The binder covers a patch of helices and loops on a Vibrio antitoxin Xre/MbcA/ParS toxin-binding domain-containing protein, where aromatic and aliphatic side chains lie among glutamates and lysines. Nothing here is assayed: all structures and effects on binding are computed predictions.

Target sequence: MCKSNHKVPSDFYNYKTLEIIRLGLSTDYFYFAKEELQLSKRELSRLIGLNINSTLKLEGKNGRLPPKSSEKLLMILDLLQQLDSYFGERETSLKWLKKPNIFTGNMPPLSVCDTAVGINLVANEITLLKYGLTA

Starting minibinder: SERERRARTARKLNVVLRNLQHAIFVLEERVAKGRVPNPKAIRRVIRSLQRAFDIVYREWEALQ

The 64-residue binder has two helices joined by a loop. Its first helix lies across target F87, W96, I102 and L133. All residues numbered above 64 belong to the target. Each mutant is made from the current lead, initially the starting design.

## Positions 18 and 29

The first mutant changes R to Q at position 18 and E to I at position 29, both in helix 1. R18 forms a salt bridge with target E125 and rests against I102, F103 and L133. E29 pairs with K95 and hydrogen-bonds to T92. When these mutations enter the current lead, predicted binding is greatly weakened. No reliable pose emerges. Losing both salt bridges is a plausible cause, though their effects cannot be separated.

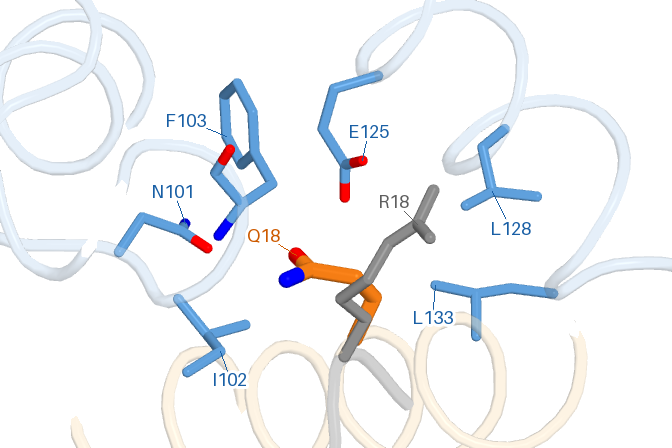
R to Q at position 18, with the old side chain gray, the new one orange, and target residues including I102, F103 and E125 blue. Dashes in these pictures mark polar contacts in a single prediction; the text follows the consensus of the predictions, so the two can differ.

## Positions 12, 18 and 28

This mutant changes K to A at position 12, R to L at position 18 and E to D at position 28. K12 has no stable contact, while R18 pairs with target E125 and E28 with K99. One would expect it to bind more weakly than the current lead. Binder L17 settles against I102, but L18 only grazes the target and D28 disengages. Leucine lacks the charge, and aspartate probably the reach, to keep those pairs.

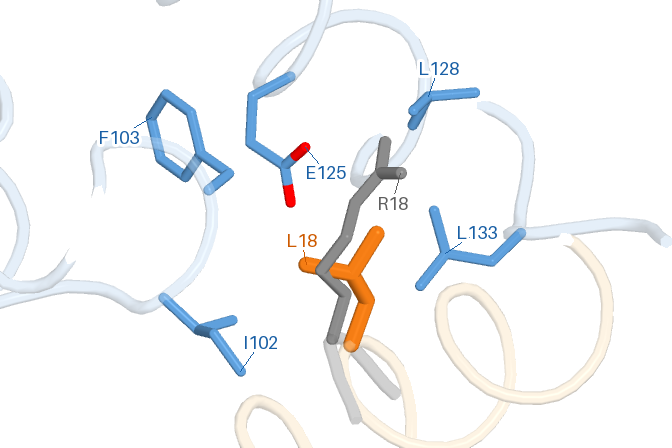
R to L at position 18, near target I102, F103 and E125.

## Positions 17, 18 and 33

The mutations are L to M at position 17, R to T at position 18 and K to D at position 33. L17 brushes target I102, R18 pairs with E125, and K33 with E89 and E91. Against the current lead, they sharply lower predicted affinity. The binder cannot be placed with confidence. Threonine presumably cannot replace arginine's length and charge, and D33 may repel the glutamates.

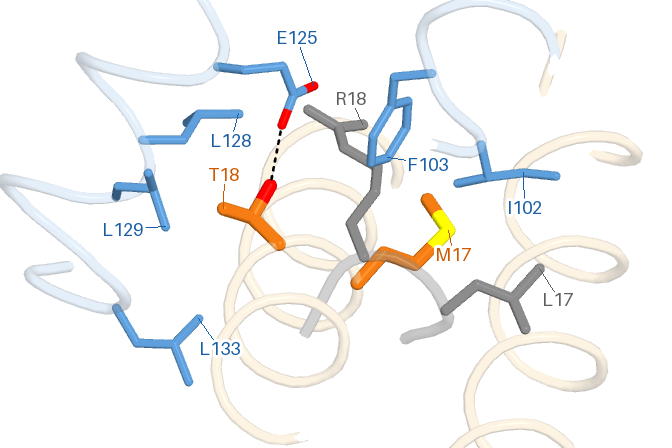
R to T at position 18 and L to M at position 17, near target I102, F103 and E125.

## Positions 19 and 51

Next come N to L at position 19, which lies against target L133, and R to Q at position 51, a helix 2 site with no stable contact. This mutant is a keeper: predicted to bind better, it becomes the current lead. L19 meets L128, and binder H22 moves its hydrogen bond from Y86 to E125. Since Q51 makes no lasting contact here, the hydrophobic leucine pairing is the likelier contributor.

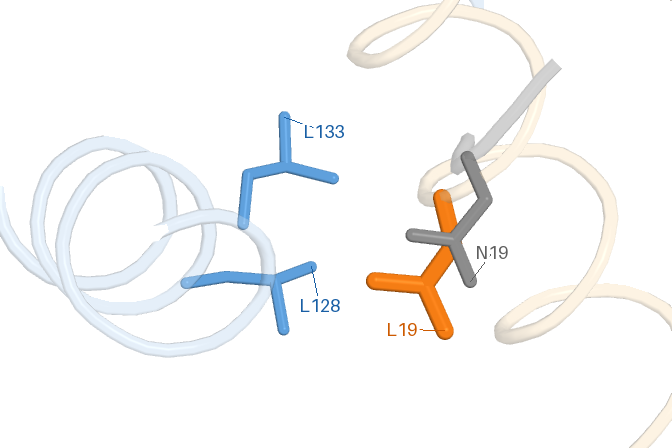
N to L at position 19, beside target L128 and L133.

## Positions 19, 30 and 48

This mutant combines L to D at position 19, R to L at position 30 and S to A at position 48. Only L19 steadily touches the target, at L128. With these mutations in the current lead, modelled binding is much weaker. D19 lies against L133 instead, and binder H22 loses W96 and L128. A carboxylate among leucines probably sheds water without gaining a polar partner.

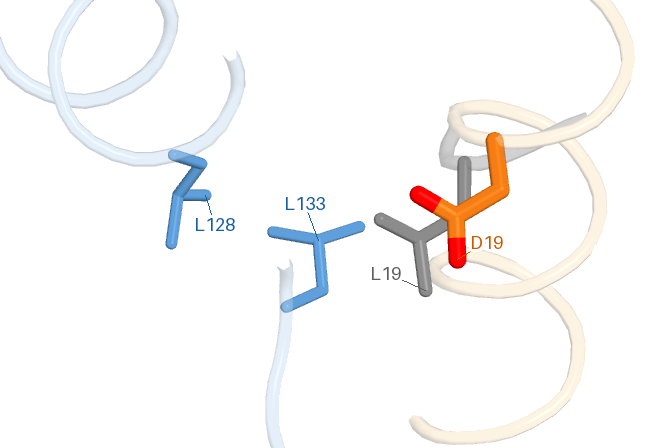
L to D at position 19, beside target L128 and L133.

## Positions 29 and 35

Two charges are reversed, E to K at position 29 and R to D at position 35. E29 engages target K95 and T92, while R35 reaches E89 from the loop. One would expect far weaker binding than for the current lead. No dependable pose is found, but repulsion is a reasonable inference: in the old arrangement, lysine would face lysine and aspartate would face glutamate.

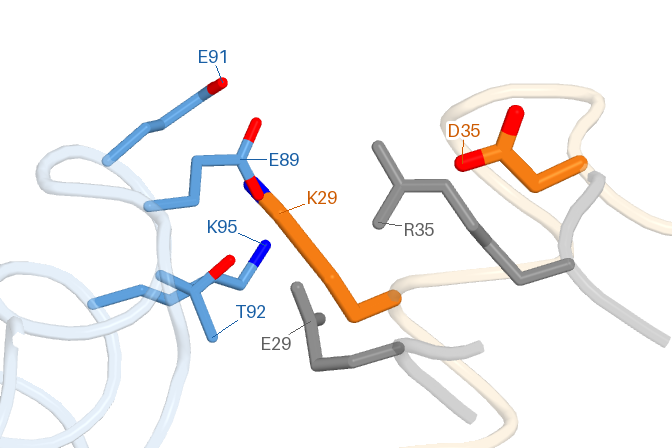
E to K at position 29 and R to D at position 35, near target E89, T92 and K95.

## Positions 19, 21 and 33

The mutations are L to Y at position 19, Q to K at position 21 and K to Q at position 33. L19 touches target L128, Q21 hydrogen-bonds to the I102 backbone, and K33 pairs with E89 and E91. Relative to the current lead, computed affinity falls steeply. Y19 spreads over L128, G132 and L133, K21 loses the backbone bond, and Q33 trades salt bridges for hydrogen bonds. The polar losses may outweigh the broader packing.

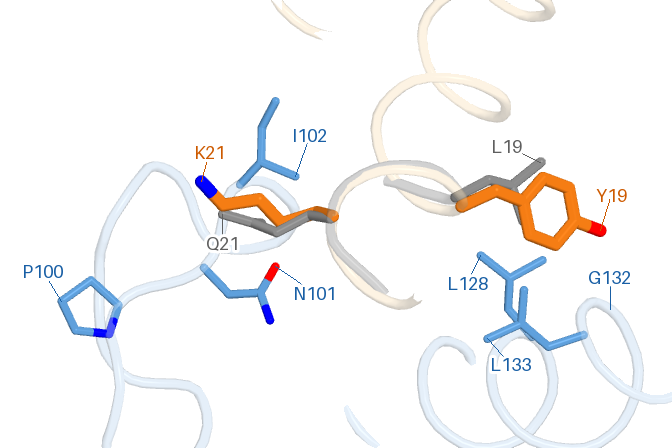
L to Y at position 19 and Q to K at position 21, near target I102, L128 and L133.

## Positions 23 and 33

Here A to Q at position 23, which has no steady partner, accompanies K to M at position 33, which pairs with target E89 and E91. The prediction is no gain and no loss, so the current lead stays. Q23 skims L133, M33 skims T92, and binder H22 returns to Y86. The K33 salt bridges appear dispensable, unless the other changes compensate.

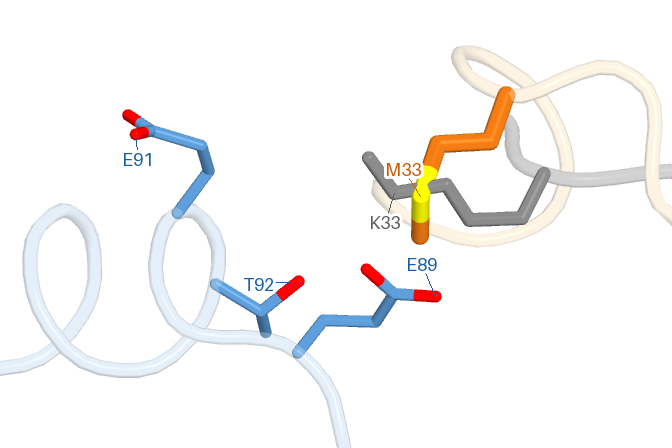
K to M at position 33, near target E89, E91 and T92.

## Positions 26 and 44

This mutant changes V to I at position 26 and R to N at position 44. V26 lightly touches target Y86 and F87, while R44 in helix 2 has no stable contact. When both mutations are introduced, predicted binding improves, and the mutant becomes the current lead. I26 only brushes Y86 and L129, N44 has no steady partner, and binder L19 adds L133. The larger isoleucine may improve the fit, but the contacts explain little.

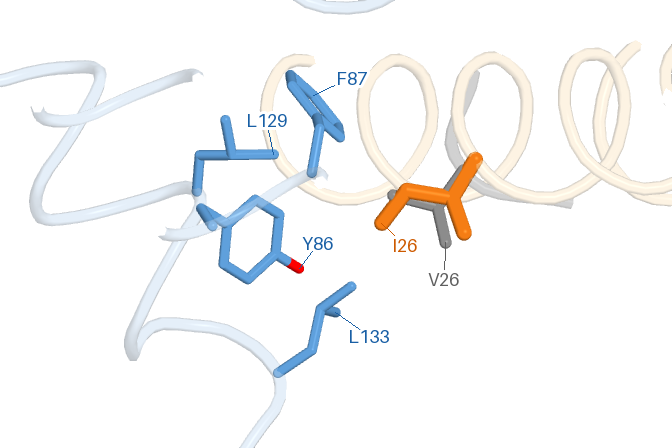
V to I at position 26, near target Y86, F87 and L129.

## Positions 17 and 19

The mutations are L to P at position 17, which grazes target I102, and L to F at position 19, which covers L128, G132 and L133. One would expect this mutant to bind less tightly than the current lead. P17 rests on I102, F19 gives up L133, and binder H22 loses its bond to E125. Proline lacks the amide hydrogen a helix needs and may distort it, while the phenyl ring may fit less well than leucine.

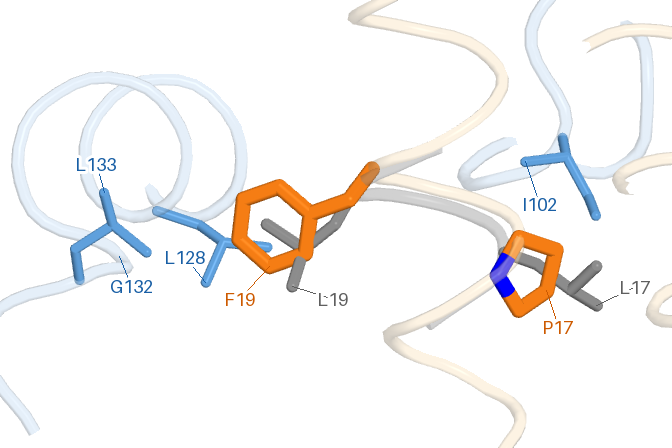
L to F at position 19 and L to P at position 17, near target I102, L128 and G132.

## Positions 16, 50 and 53

Three residues without stable target contacts change: V to A at position 16, Q to E at position 50 and F to T at position 53. With the current lead as baseline, they raise predicted affinity, and all are carried forward. None of the new residues engages the target, but the pose shifts. Binder V15 gains L133, I26 gains F87 and K33 bonds to T92, while Y57 leaves I102. Smaller side chains may let the helices settle differently, an indirect effect that cannot be assigned to one mutation.

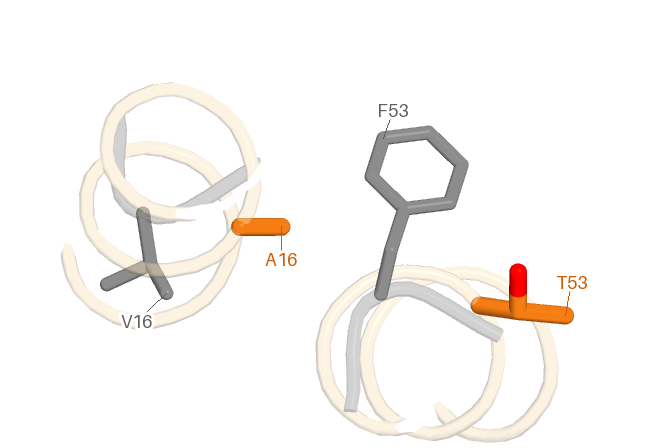
F to T at position 53 and V to A at position 16, with the old binder laid onto the new pose.

## Positions 21 and 41

Next are Q to W at position 21 and A to Y at position 41. Q21 bonds to the target I102 backbone, and A41 in helix 2 sits against Y86. This mutant is dropped, with far worse predicted binding. W21 spans W96, K99, N101 and I102 without the backbone bond, while Y41 bonds to the Y86 and F87 backbones. Binder I26 loses F87 and P37 loses G88, suggesting that the bulky rings displace their neighbours.

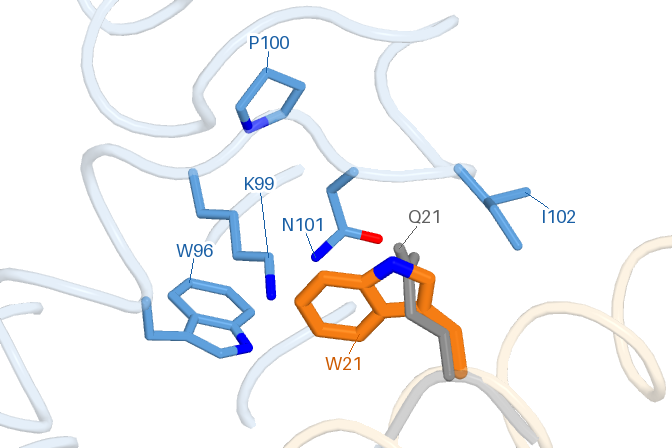
Q to W at position 21, near target W96, K99, N101 and I102.

## Positions 25 and 51

This mutant changes F to Y at position 25 and Q to V at position 51. F25 nestles among target F87, T92, K95 and W96, and Q51 now hydrogen-bonds to the L133 backbone. Introducing both into the current lead greatly weakens modelled binding. Y25 bonds to the T92 backbone but leaves K95, and V51 merely grazes G132. The hydroxyl may suit this largely nonpolar site poorly, and valine's side chain cannot hydrogen-bond.

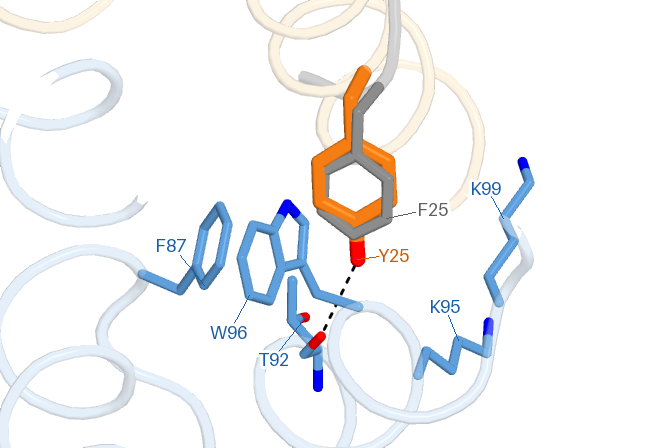
F to Y at position 25, among target F87, T92, K95 and W96.

## Positions 19, 28 and 44

The mutations are L to I at position 19, E to Y at position 28 and N to Y at position 44. L19 touches target L128 and L133, E28 pairs with K99, and N44 now bonds to Y86 and the K130 backbone. One would expect much weaker binding than for the current lead. I19 loses L128, Y28 disengages, and Y44 bonds to the L129 backbone instead. Any of these changes could contribute.

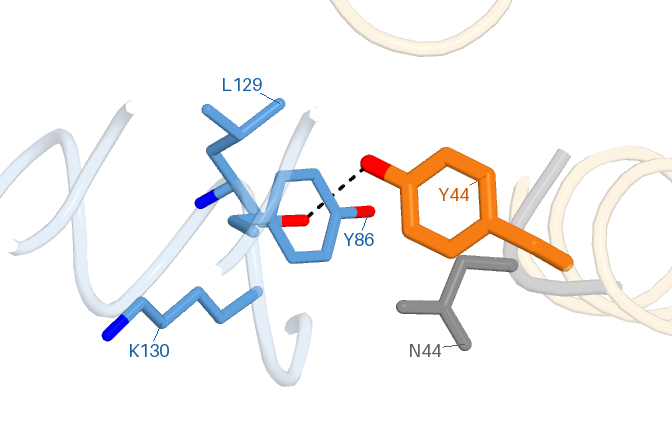
N to Y at position 44, near target Y86, L129 and K130.

## Positions 17, 21 and 28

This mutant combines L to Q at position 17, Q to E at position 21 and E to L at position 28. L17 brushes target I102, Q21 bonds to its backbone, and E28 pairs with K99. Against the current lead, predicted affinity drops sharply. Q17 and E21 both touch I102, but the backbone bond and salt bridge disappear. Glutamate has glutamine's shape without its hydrogen-bond donor, which probably matters here.

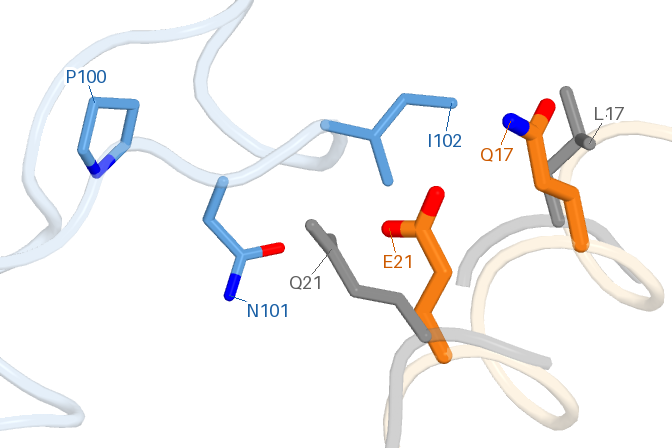
Q to E at position 21 and L to Q at position 17, near target N101 and I102.

## Positions 44 and 51

N to R at position 44 and Q to R at position 51 restore two starting residues. N44 bonds to target Y86 and the K130 backbone, and Q51 to the L133 backbone. The mutant is discarded, as it is predicted to bind far worse. The pose shifts and neither arginine finds a stable partner. Compact amides seem to suit this edge better, although neither made steady contact when introduced.

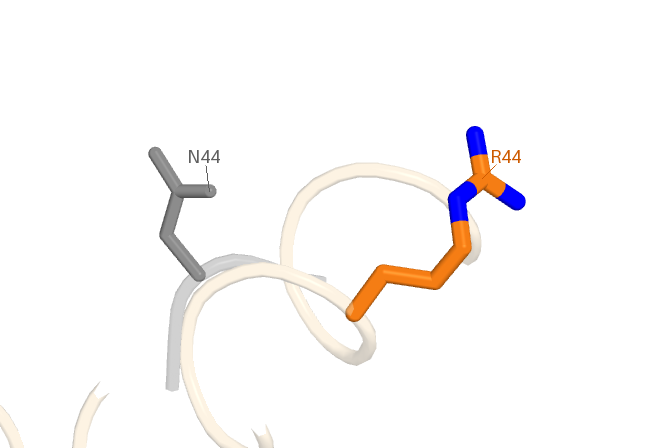
N to R at position 44, with the old binder laid onto the new pose.

## The design and its interface

The best design is the lead formed by the mutations at positions 16, 50 and 53. It carries A16, L19, I26, N44, E50, Q51 and T53, and is predicted to bind far better than the start, with a confidently modelled interface.

Final sequence: SERERRARTARKLNVALRLLQHAIFILEERVAKGRVPNPKAIRNVIRSLEQATDIVYREWEALQ

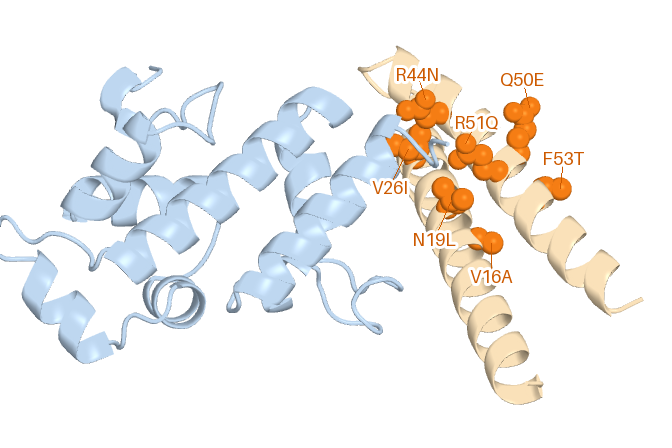
The final complex, with the target pale blue, the binder pale orange and side chains that differ from the start as orange spheres.

The predictions favor a hydrophobic centre on binder helix 1: leucine at 19 against target L128 and L133, phenylalanine at 25 against F87 and W96, and isoleucine at 26 beside F87. Around it, they favor arginine at 18 and histidine at 22 for E125, glutamine at 21 for the I102 backbone, glutamates at 28 and 29 for K99 and K95, and arginine at 35 for E89. Position 33 appears to tolerate methionine. On helix 2, they favor a small residue at 41 and neutral amides at 44 and 51.

Because the mutations come in groups, these preferences are inferences. The predictions argue against replacing R18, putting a charge or ring at 19, reversing paired charges, placing proline in helix 1, and trading backbone hydrogen bonds for bulk.